Researcher: The site includes a tryptophan, on a helix of the chloroplastic 30S ribosomal protein 3 from Chrysochromulina. Our binder is an antibody Fv, numbered sequentially along each chain.

The target sequence, possibly a single domain, is: MKLELKILWSNNFLGLAIDQTSTKCRLPITSYYFWPKTEAWEQLKIELAFKPWIKDREKAHILNSAAEVMNFWRANRNSEPFKEVINHFPDVNIVKINT

The starting antibody is: VH: QVQLVQSGAEVKKPGASVKVSCKASGYTDTGLLISWVRQAPGQGLEWMGVILIPDFVNYAQKLQGRVTMTTDTSTSTAYMELRSLRSDDTAVYYCARKTIRPLDVWGQGTTVTVSS VL: DIQMTQSPSSLSASVGDRVTITCRASEDISYRLSWYQQKPGKAPKLLIYAISKLETGVPSRFSGSGSGTDFTLTISSLQPEDFATYYCQQGFFEYTFGQGTKLEIK

Predicted starting complex, target first:
């Protein structure tokens, strides 16, 4: 079982959520949080703190990945083709949404 | 184009502190995602820490408690301060920025020499 | 932390040779593997990210492969400018580097 970061990508915001996955199943372990309107990174951190079966190293990795996507979005949301966004984060589930 | 320009060489005595600056140019309106990496003479690269979001810094465990990394967004400058210097802290200190890829832009390096 | 072990520590090769450098992570690092080139007195330069993706401006003779814990950098036909030290780096947690591989002219 490993963690997967899910991203809803828009020019105006990101939606962020975390699933726990295996070859057989997918279990949502957080709600979606929308940034920058909310403090999504902190909200994800708090939700993960209530999941003691997840190793601290895995929590740190997925939260770091969220921060990286958030910074990448801030820098590139208006200038980078979405195909290149996906290619930059092959281990993150990123879906474009039109708004 | 993003460029990172670091402050000049430093010579320090054991027990002192050093603060290295890293100024970003050619890029505006984003938070600085700056990693700091050092390289002792004749040795490999050692990751020191990264500023991931303003007010969130991830430090290498061996340096926790001795290092502080900050940013000043008004000047597009990142800072790394290393305290309680020892002779084995003698190294070239690099800042590197993640824009689209891991560490794709590097500063020129800052030599810090710690000698008694 | 996650240890990154490179092999070999150094090697000698001639212009035109095919060279492989390996990097092993102490645990699974997903796609978070990068390769850097460093020449004496210079800052490192990113070559490859996400295991196999070439950074802009990097010659196609460089390639990366691997998965999980075992990764390889390949130079298909060495050029004079390729003599340098090469580092792998994991981007999973506490972004450690391998110890480096020095590639020297034979």
């Amino acid at each position: 079982m490993k963690l997967e970061l899910k991203i809803l990508w828009s020019n105006n915001f990101l939606g962020l959520a975390i699933d726990q996955t295996s070859t057989k199943c997918r279990l949502p372990i957080t709600s979606y949080y929308f940034w920058p309107k909310t403090e999504a990174w902190e909200q994800l951190k708090i939700e993960l703190a209530f999941k003691p079966w997840i190793k601290d190293r895995e929590k740190a990795h997925i939260l770091n990945s969220a921060a990286e996507v958030m910074n990448f979005w801030r820098a590139n949301r208006n200038s980078e083709p979405f195909k290149e966004v996906i290619n930059h984060f092959p281990d993150v589930n990123i879906v474009k949404i039109n708004t | 184009q993003v460029q990172l320009v670091q402050s000049g060489a430093e010579v320090k005595k054991p027990g002192a502190s050093v603060k290295v600056s890293c100024k970003a140019s050619g890029y505006t309106d984003t938070g600085l995602l700056i990693s700091w990496v050092r390289q002792a003479p004749g040795q490999g690269l050692e990751w020191m820490g990264v500023i991931l979001i303003p007010d969130f810094v991830n430090y290498a465990q061996k340096l926790q408690g001795r290092v502080t990394m900050t940013t000043d967004t008004s000047t597009s400058t990142a800072y790394m301060e290393l305290r309680s210097l020892r002779s084995d802290d003698t190294a070239v200190y690099y800042c590197a920025r993640k824009t689209i890829r891991p560490l794709d832009v590097w500063g020129q390096g800052t030599t810090v020499t710690v000698s008694s | 932390d996650i240890q990154m072990t490179q092999s070999p520590s150094s090697l000698s090769a001639s212009v035109g040779d095919r060279v492989t450098i390996t990097c092993r992570a102490s645990e699974d690092i997903s796609y978070r593997l990068s390769w850097y080139q460093q020449k004496p007195g210079k800052a490192p330069k990113l070559l490859i990210y996400a295991i196999s993706k070439l950074e802009t401006g990097v010659p196609s003779r460089f390639s990366g492969s691997g998965s999980g814990t075992d990764f390889t950098l390949t130079i298909s036909s060495l050029q004079p400018e390729d003599f340098a030290t090469y580092y792998c780096q994991q981007g999973f947690f506490e972004y450690t580097f391998g110890q480096g591989t020095k590639l020297e002219i034979k």

What surrounds that tryptophan?

Modeller: Trp41 belongs to a mostly helical surface. The heavy chain covers it along with target Asn64 and Asn71, the light chain reaches Arg57, His61 and Asp91, and both meet Glu68. All structures and binding effects here are computed, with nothing measured.

Researcher: Take light-chain R32K. In CDR-L1, Arg32 hydrogen-bonds to target Ser65 and forms salt bridges with Glu68 and Asp91. Can lysine stand in?

Modeller: The mutant ranks far worse, and the model cannot place it reliably. Lysine keeps the charge, but its amine probably cannot span the partners that arginine's broad guanidinium group reaches.

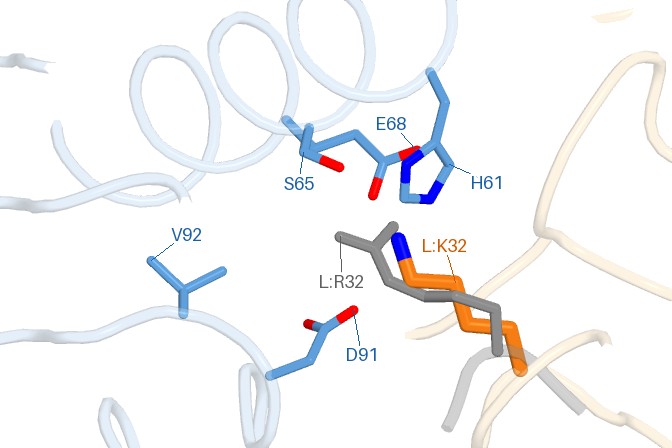
Light-chain R32K near target Ser65, Glu68 and Asp91, with the old side chain gray, the new one orange and target residues blue. These views use one predicted model apiece and draw its polar contacts as dashes; the text counts only contacts that most of the models share.

Researcher: What about heavy-chain T30V + L33M, in CDR-H1? Thr30 grazes target Arg74 and Ala75, and Leu33 rests against Asn71.

Modeller: The predicted effect is neutral, so the parent sequence stays. Val30 lies against Arg74 and makes a backbone hydrogen bond to it, Met33 still meets Asn71, and heavy-chain Ile100 gains contact with target Phe89. However, hydrogen bonds disappear between Ile100 and target His88, and between light-chain Tyr95 and target Glu68. Gains and losses may cancel.

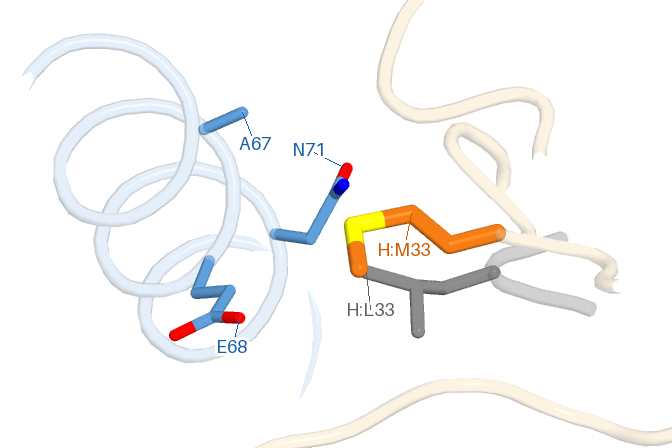
Heavy-chain L33M beside target Ala67, Glu68 and Asn71.

Researcher: And heavy-chain K98Q + light-chain F93G? Lys98 in CDR-H3 forms a salt bridge with target Glu68, while Phe93 in CDR-L3 lies over Arg57 and Ala60.

Modeller: That is a poorer predicted binder, with an uncertain pose. Glutamine removes a positive charge and glycine removes a whole ring. Either loss could be responsible.

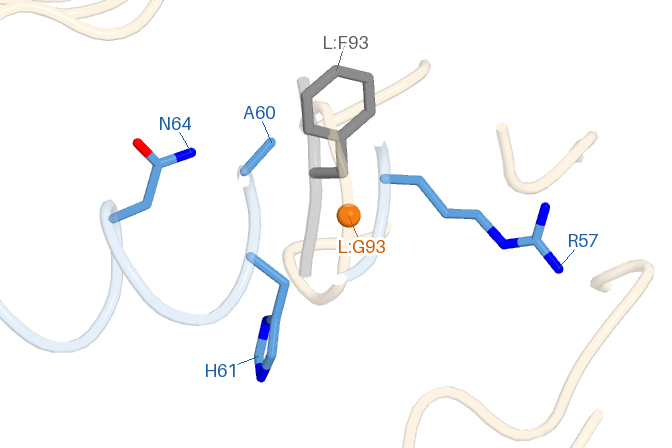
Light-chain F93G with target Arg57, Ala60, His61 and Asn64.

Researcher: How does heavy-chain G31D + L33E fare? Gly31 only brushes target Arg74, and Leu33 sits against Asn71.

Modeller: The predicted effect is strongly negative, and no dependable pose emerges. Glutamate may be unwelcome where a nonpolar side chain fits, especially with target Glu68 nearby, but this mutant cannot separate the replacements.

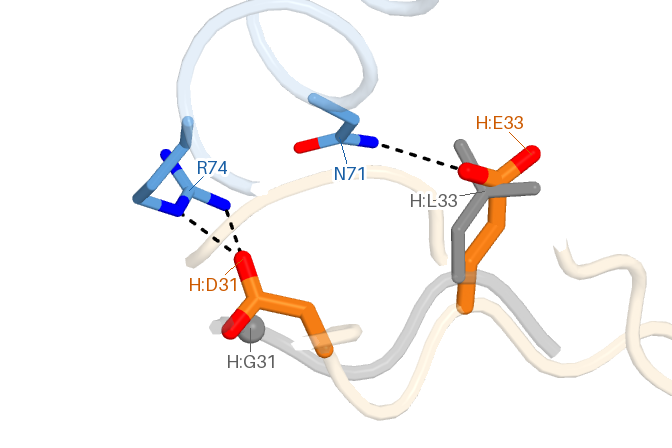
Heavy-chain G31D + L33E near target Asn71 and Arg74.

Researcher: Light-chain Phe92, in CDR-L3, leans on target His61 and hydrogen-bonds to it through the backbone. What does F92Q do?

Modeller: It ranks worse, and its placement is unclear. Glutamine could in principle keep a backbone bond, so the likelier loss is the ring against the histidine.

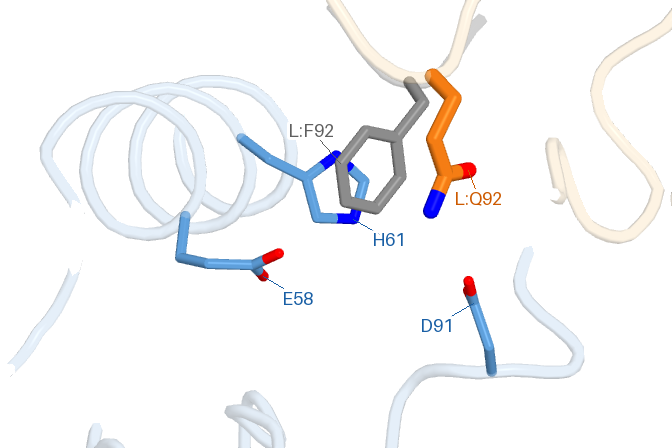
Light-chain F92Q with target Glu58, His61 and Asp91.

Researcher: And light-chain F92M, putting a flexible, nonpolar side chain where that ring meets His61?

Modeller: This too is a poorer predicted binder without a settled pose. Hydrophobicity alone seems insufficient, which suggests that the flat, rigid shape matters.

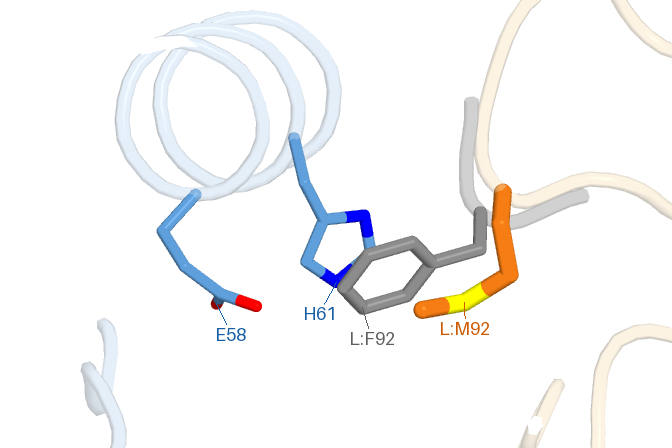
Light-chain F92M next to target Glu58 and His61.

Researcher: What about light-chain F92Y, which adds a hydroxyl to the ring touching His61?

Modeller: The predicted effect is positive, and this becomes the parent sequence. Tyr92 preserves the His61 contacts and also lies against target Glu58, hydrogen-bonding to it. Light-chain Tyr95 gains a hydrogen bond to target Asn64 as well. Tyrosine probably suits this spot by offering a ring to the histidine and a donor to the acid.

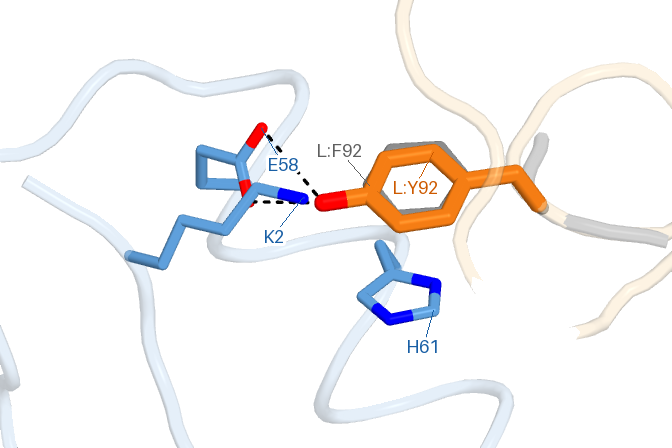
Light-chain F92Y among target Lys2, Glu58 and His61.

Researcher: In this parent sequence, light-chain Arg32 touches target His61 as well as Ser65, Glu68 and Asp91. How does R32H compare?

Modeller: It ranks much worse and cannot be positioned with confidence. Histidine is shorter and mostly uncharged at neutral pH, so it is unlikely to bridge the acids.

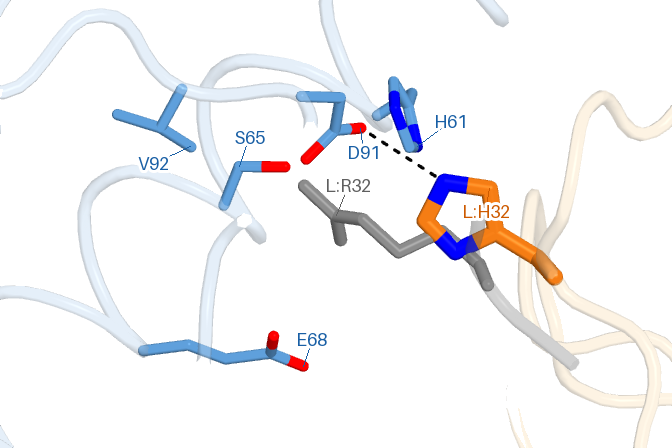
Light-chain R32H with target His61, Ser65, Glu68 and Asp91.

Researcher: Light-chain Glu27, in CDR-L1, has a salt bridge with target Arg57. What happens with E27Q?

Modeller: The mutant is a poorer predicted binder. Gln27 still hydrogen-bonds to Arg57, but the charge pairing is gone. Since the side chains are nearly the same size, charge is the likely difference.

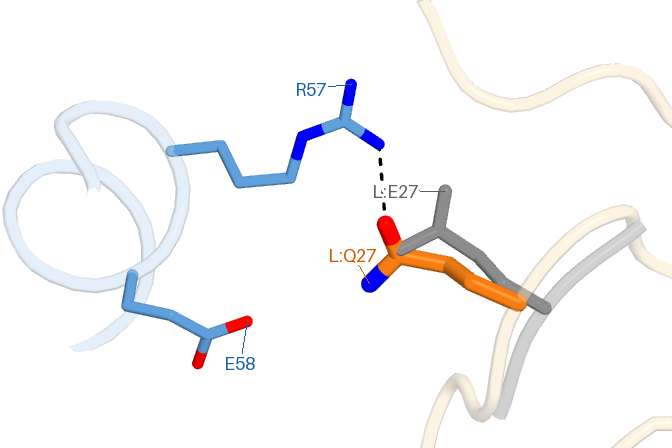
Light-chain E27Q beside target Arg57 and Glu58.

Researcher: And light-chain R32L, at the position contacting target His61, Ser65, Glu68 and Asp91?

Modeller: The predicted effect is heavily negative, with no trustworthy pose. Leucine offers neither charge nor side-chain hydrogen bonds. Taken with lysine and histidine, this suggests a need for arginine's combination of reach, charge and hydrogen-bond donors.

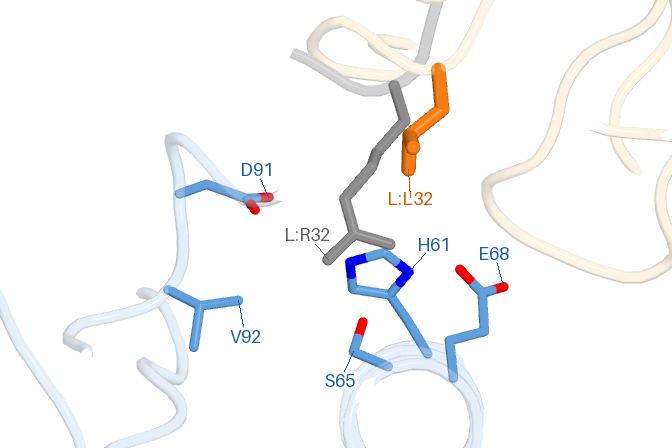
Light-chain R32L near target His61, Ser65, Glu68 and Asp91.

Researcher: Consider light-chain D28E + S30G, in CDR-L1. Asp28 forms a salt bridge with target Lys2, and Ser30 hydrogen-bonds to Asp91.

Modeller: The pair ranks worse. Glu28 hardly reaches Lys2, and Gly30 has no lasting contact with the target. The longer acid may be misaligned, and glycine has no hydroxyl to offer, but I cannot apportion the cost.

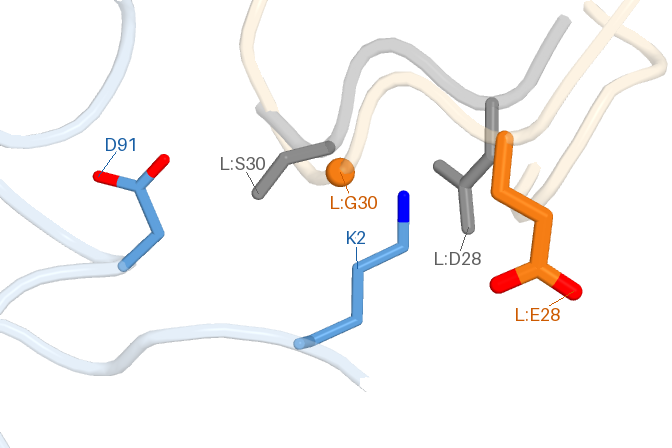
Light-chain D28E + S30G with target Lys2 and Asp91.

Researcher: What of heavy-chain F56Y + light-chain K53N? Phe56 in CDR-H2 rests on target Trp41, and Lys53 in CDR-L2 skims Asn87.

Modeller: This is a much better predicted binder and takes over as the parent sequence. Tyr56 keeps the Trp41 contact and adds a hydrogen bond to Asn64, while Asn53 hydrogen-bonds to the backbone of Asn87. Both plausibly help by supplying a polar group at the right distance, though neither is tested alone.

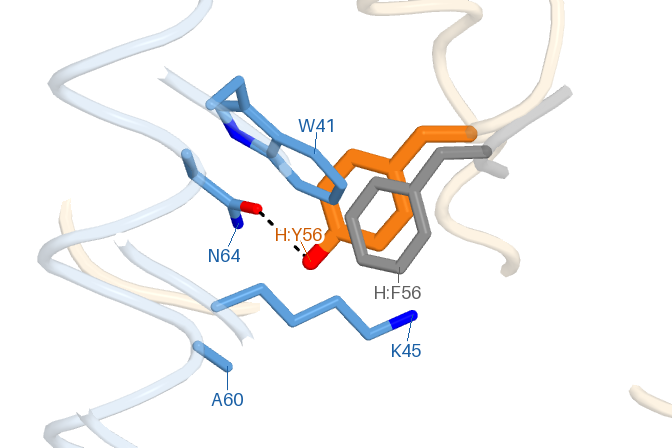
Heavy-chain F56Y with target Trp41, Lys45, Ala60 and Asn64.

Researcher: Light-chain Tyr95, in CDR-L3, hydrogen-bonds to target Asn64 and Glu68. How does Y95R do?

Modeller: It ranks far worse. Arg95 does form a salt bridge with Glu68, but the Asn64 bond goes. Light-chain Arg32, Ala50 and Tyr92 also lose close packing with target Asp91, Pro90 and Glu58, respectively. Glu68 already pairs with light-chain Arg32 and heavy-chain Lys98, so another positive charge may crowd the site.

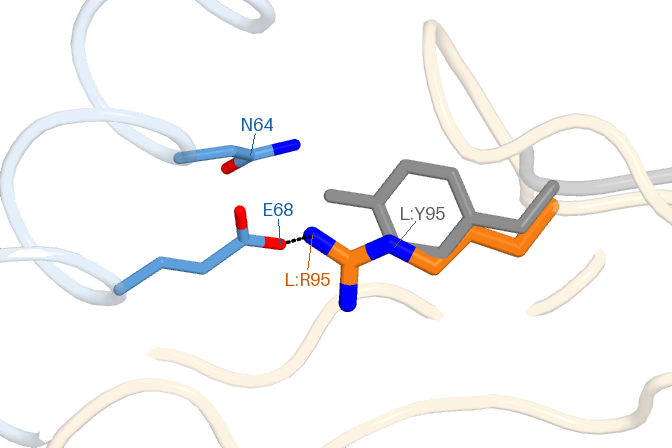
Light-chain Y95R beside target Asn64 and Glu68.

Researcher: And light-chain A50K + F93Y? Ala50 in CDR-L2 sits against target Pro90, and Phe93 covers Arg57 and Ala60.

Modeller: The predicted effect is markedly negative. Tyr93 keeps the old contacts, while Lys50 trades Pro90 for a hydrogen bond to the Asn87 backbone. Light-chain Tyr31 gains a hydrogen bond to target Asp91, but Ser30 loses its own, Arg32 fits less closely there, and light-chain Tyr49 leaves target His88. Lysine's bulk may disturb this patch, although the tyrosine cannot be cleared.

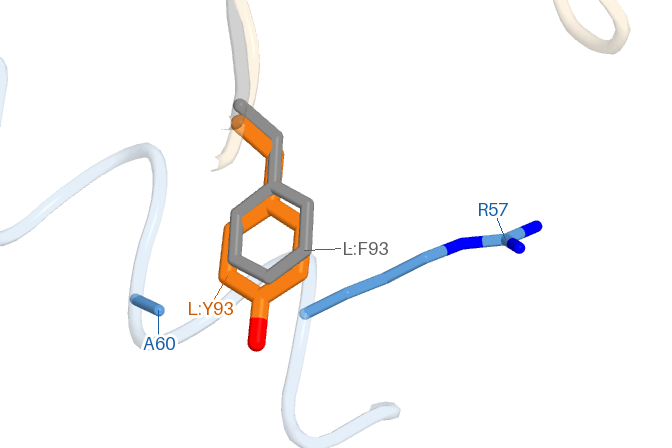
Light-chain F93Y over target Arg57 and Ala60.

Researcher: What about heavy-chain G31D + T99Y? Gly31 now has no persistent target contact, and Thr99 in CDR-H3 just grazes target Phe72.

Modeller: The mutant ranks better and becomes the parent sequence. Neither new residue touches the target consistently, so contacts do not explain the gain. Asp31 being acceptable here does point to Glu33 as the earlier problem, although the surrounding sequence differs.

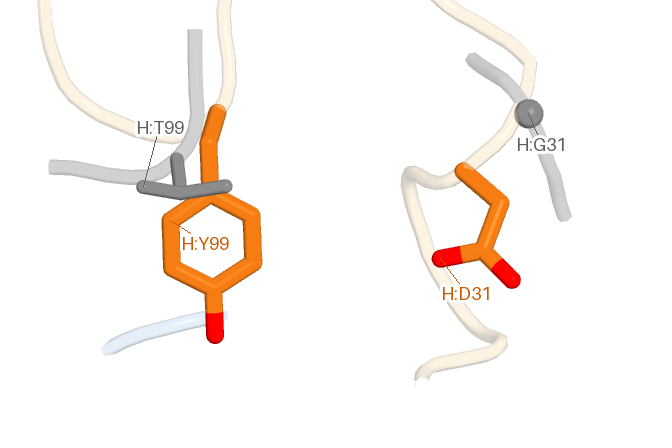
Heavy-chain G31D + T99Y, with no target residue close enough to be drawn.

Researcher: How does heavy-chain Y56F + light-chain Y92T compare? Tyr56 contacts target Trp41 and Asn64, and Tyr92 contacts Glu58 and His61.

Modeller: It is a far poorer predicted binder, with no reliable pose. Phenylalanine lacks the hydroxyl for Asn64, and threonine gives up the ring against His61. Earlier designs hold a pose with Phe56, so I suspect Thr92 for that uncertainty, but both may contribute to the drop.

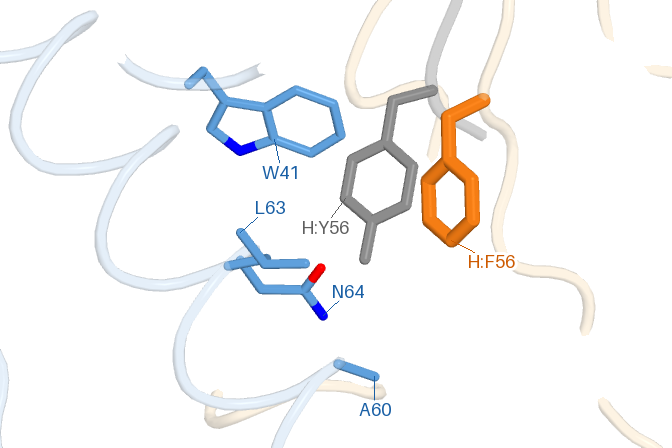
Heavy-chain Y56F, laid onto the earlier design's pose, with target Trp41, Ala60, Leu63 and Asn64.

Researcher: Which design comes out best overall?

Modeller: The one carrying heavy-chain G31D + F56Y + T99Y and light-chain K53N + F92Y. It ranks far better than the start, and its interface is predicted with confidence.

Its sequence is: VH: QVQLVQSGAEVKKPGASVKVSCKASGYTDTDLLISWVRQAPGQGLEWMGVILIPDYVNYAQKLQGRVTMTTDTSTSTAYMELRSLRSDDTAVYYCARKYIRPLDVWGQGTTVTVSS VL: DIQMTQSPSSLSASVGDRVTITCRASEDISYRLSWYQQKPGKAPKLLIYAISNLETGVPSRFSGSGSGTDFTLTISSLQPEDFATYYCQQGYFEYTFGQGTKLEIK

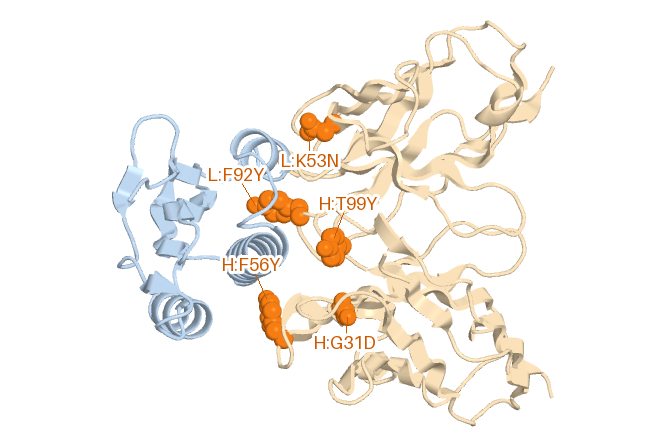
The whole final complex, with the target pale blue, the binder pale orange and side chains that differ from the start as orange spheres.

Researcher: So what does this target want from a binder?

Modeller: The predictions favor matched charges, most clearly light-chain Arg32 between target Ser65, Glu68 and Asp91, and light-chain Glu27 opposite Arg57. They favor an aromatic ring at light-chain position 92 against His61, preferably tyrosine to reach Glu58, and keeping light-chain Tyr95 beside Glu68.

Evidence from paired replacements is less certain. On the heavy chain, it supports a nonpolar residue at 33 against target Asn71, Tyr56 across Trp41 and Asn64, and Lys98 facing Glu68. On the light chain, it supports Asp28 near target Lys2, Ser30 at Asp91, a small Ala50 against Pro90, Asn53 at the Asn87 backbone, and Phe93 over Arg57 and Ala60.

The predictions argue against replacing light-chain Arg32 even with lysine, neutralizing light-chain Glu27, removing the CDR-L3 rings, or adding a salt bridge to Glu68 at the expense of the contacts around it.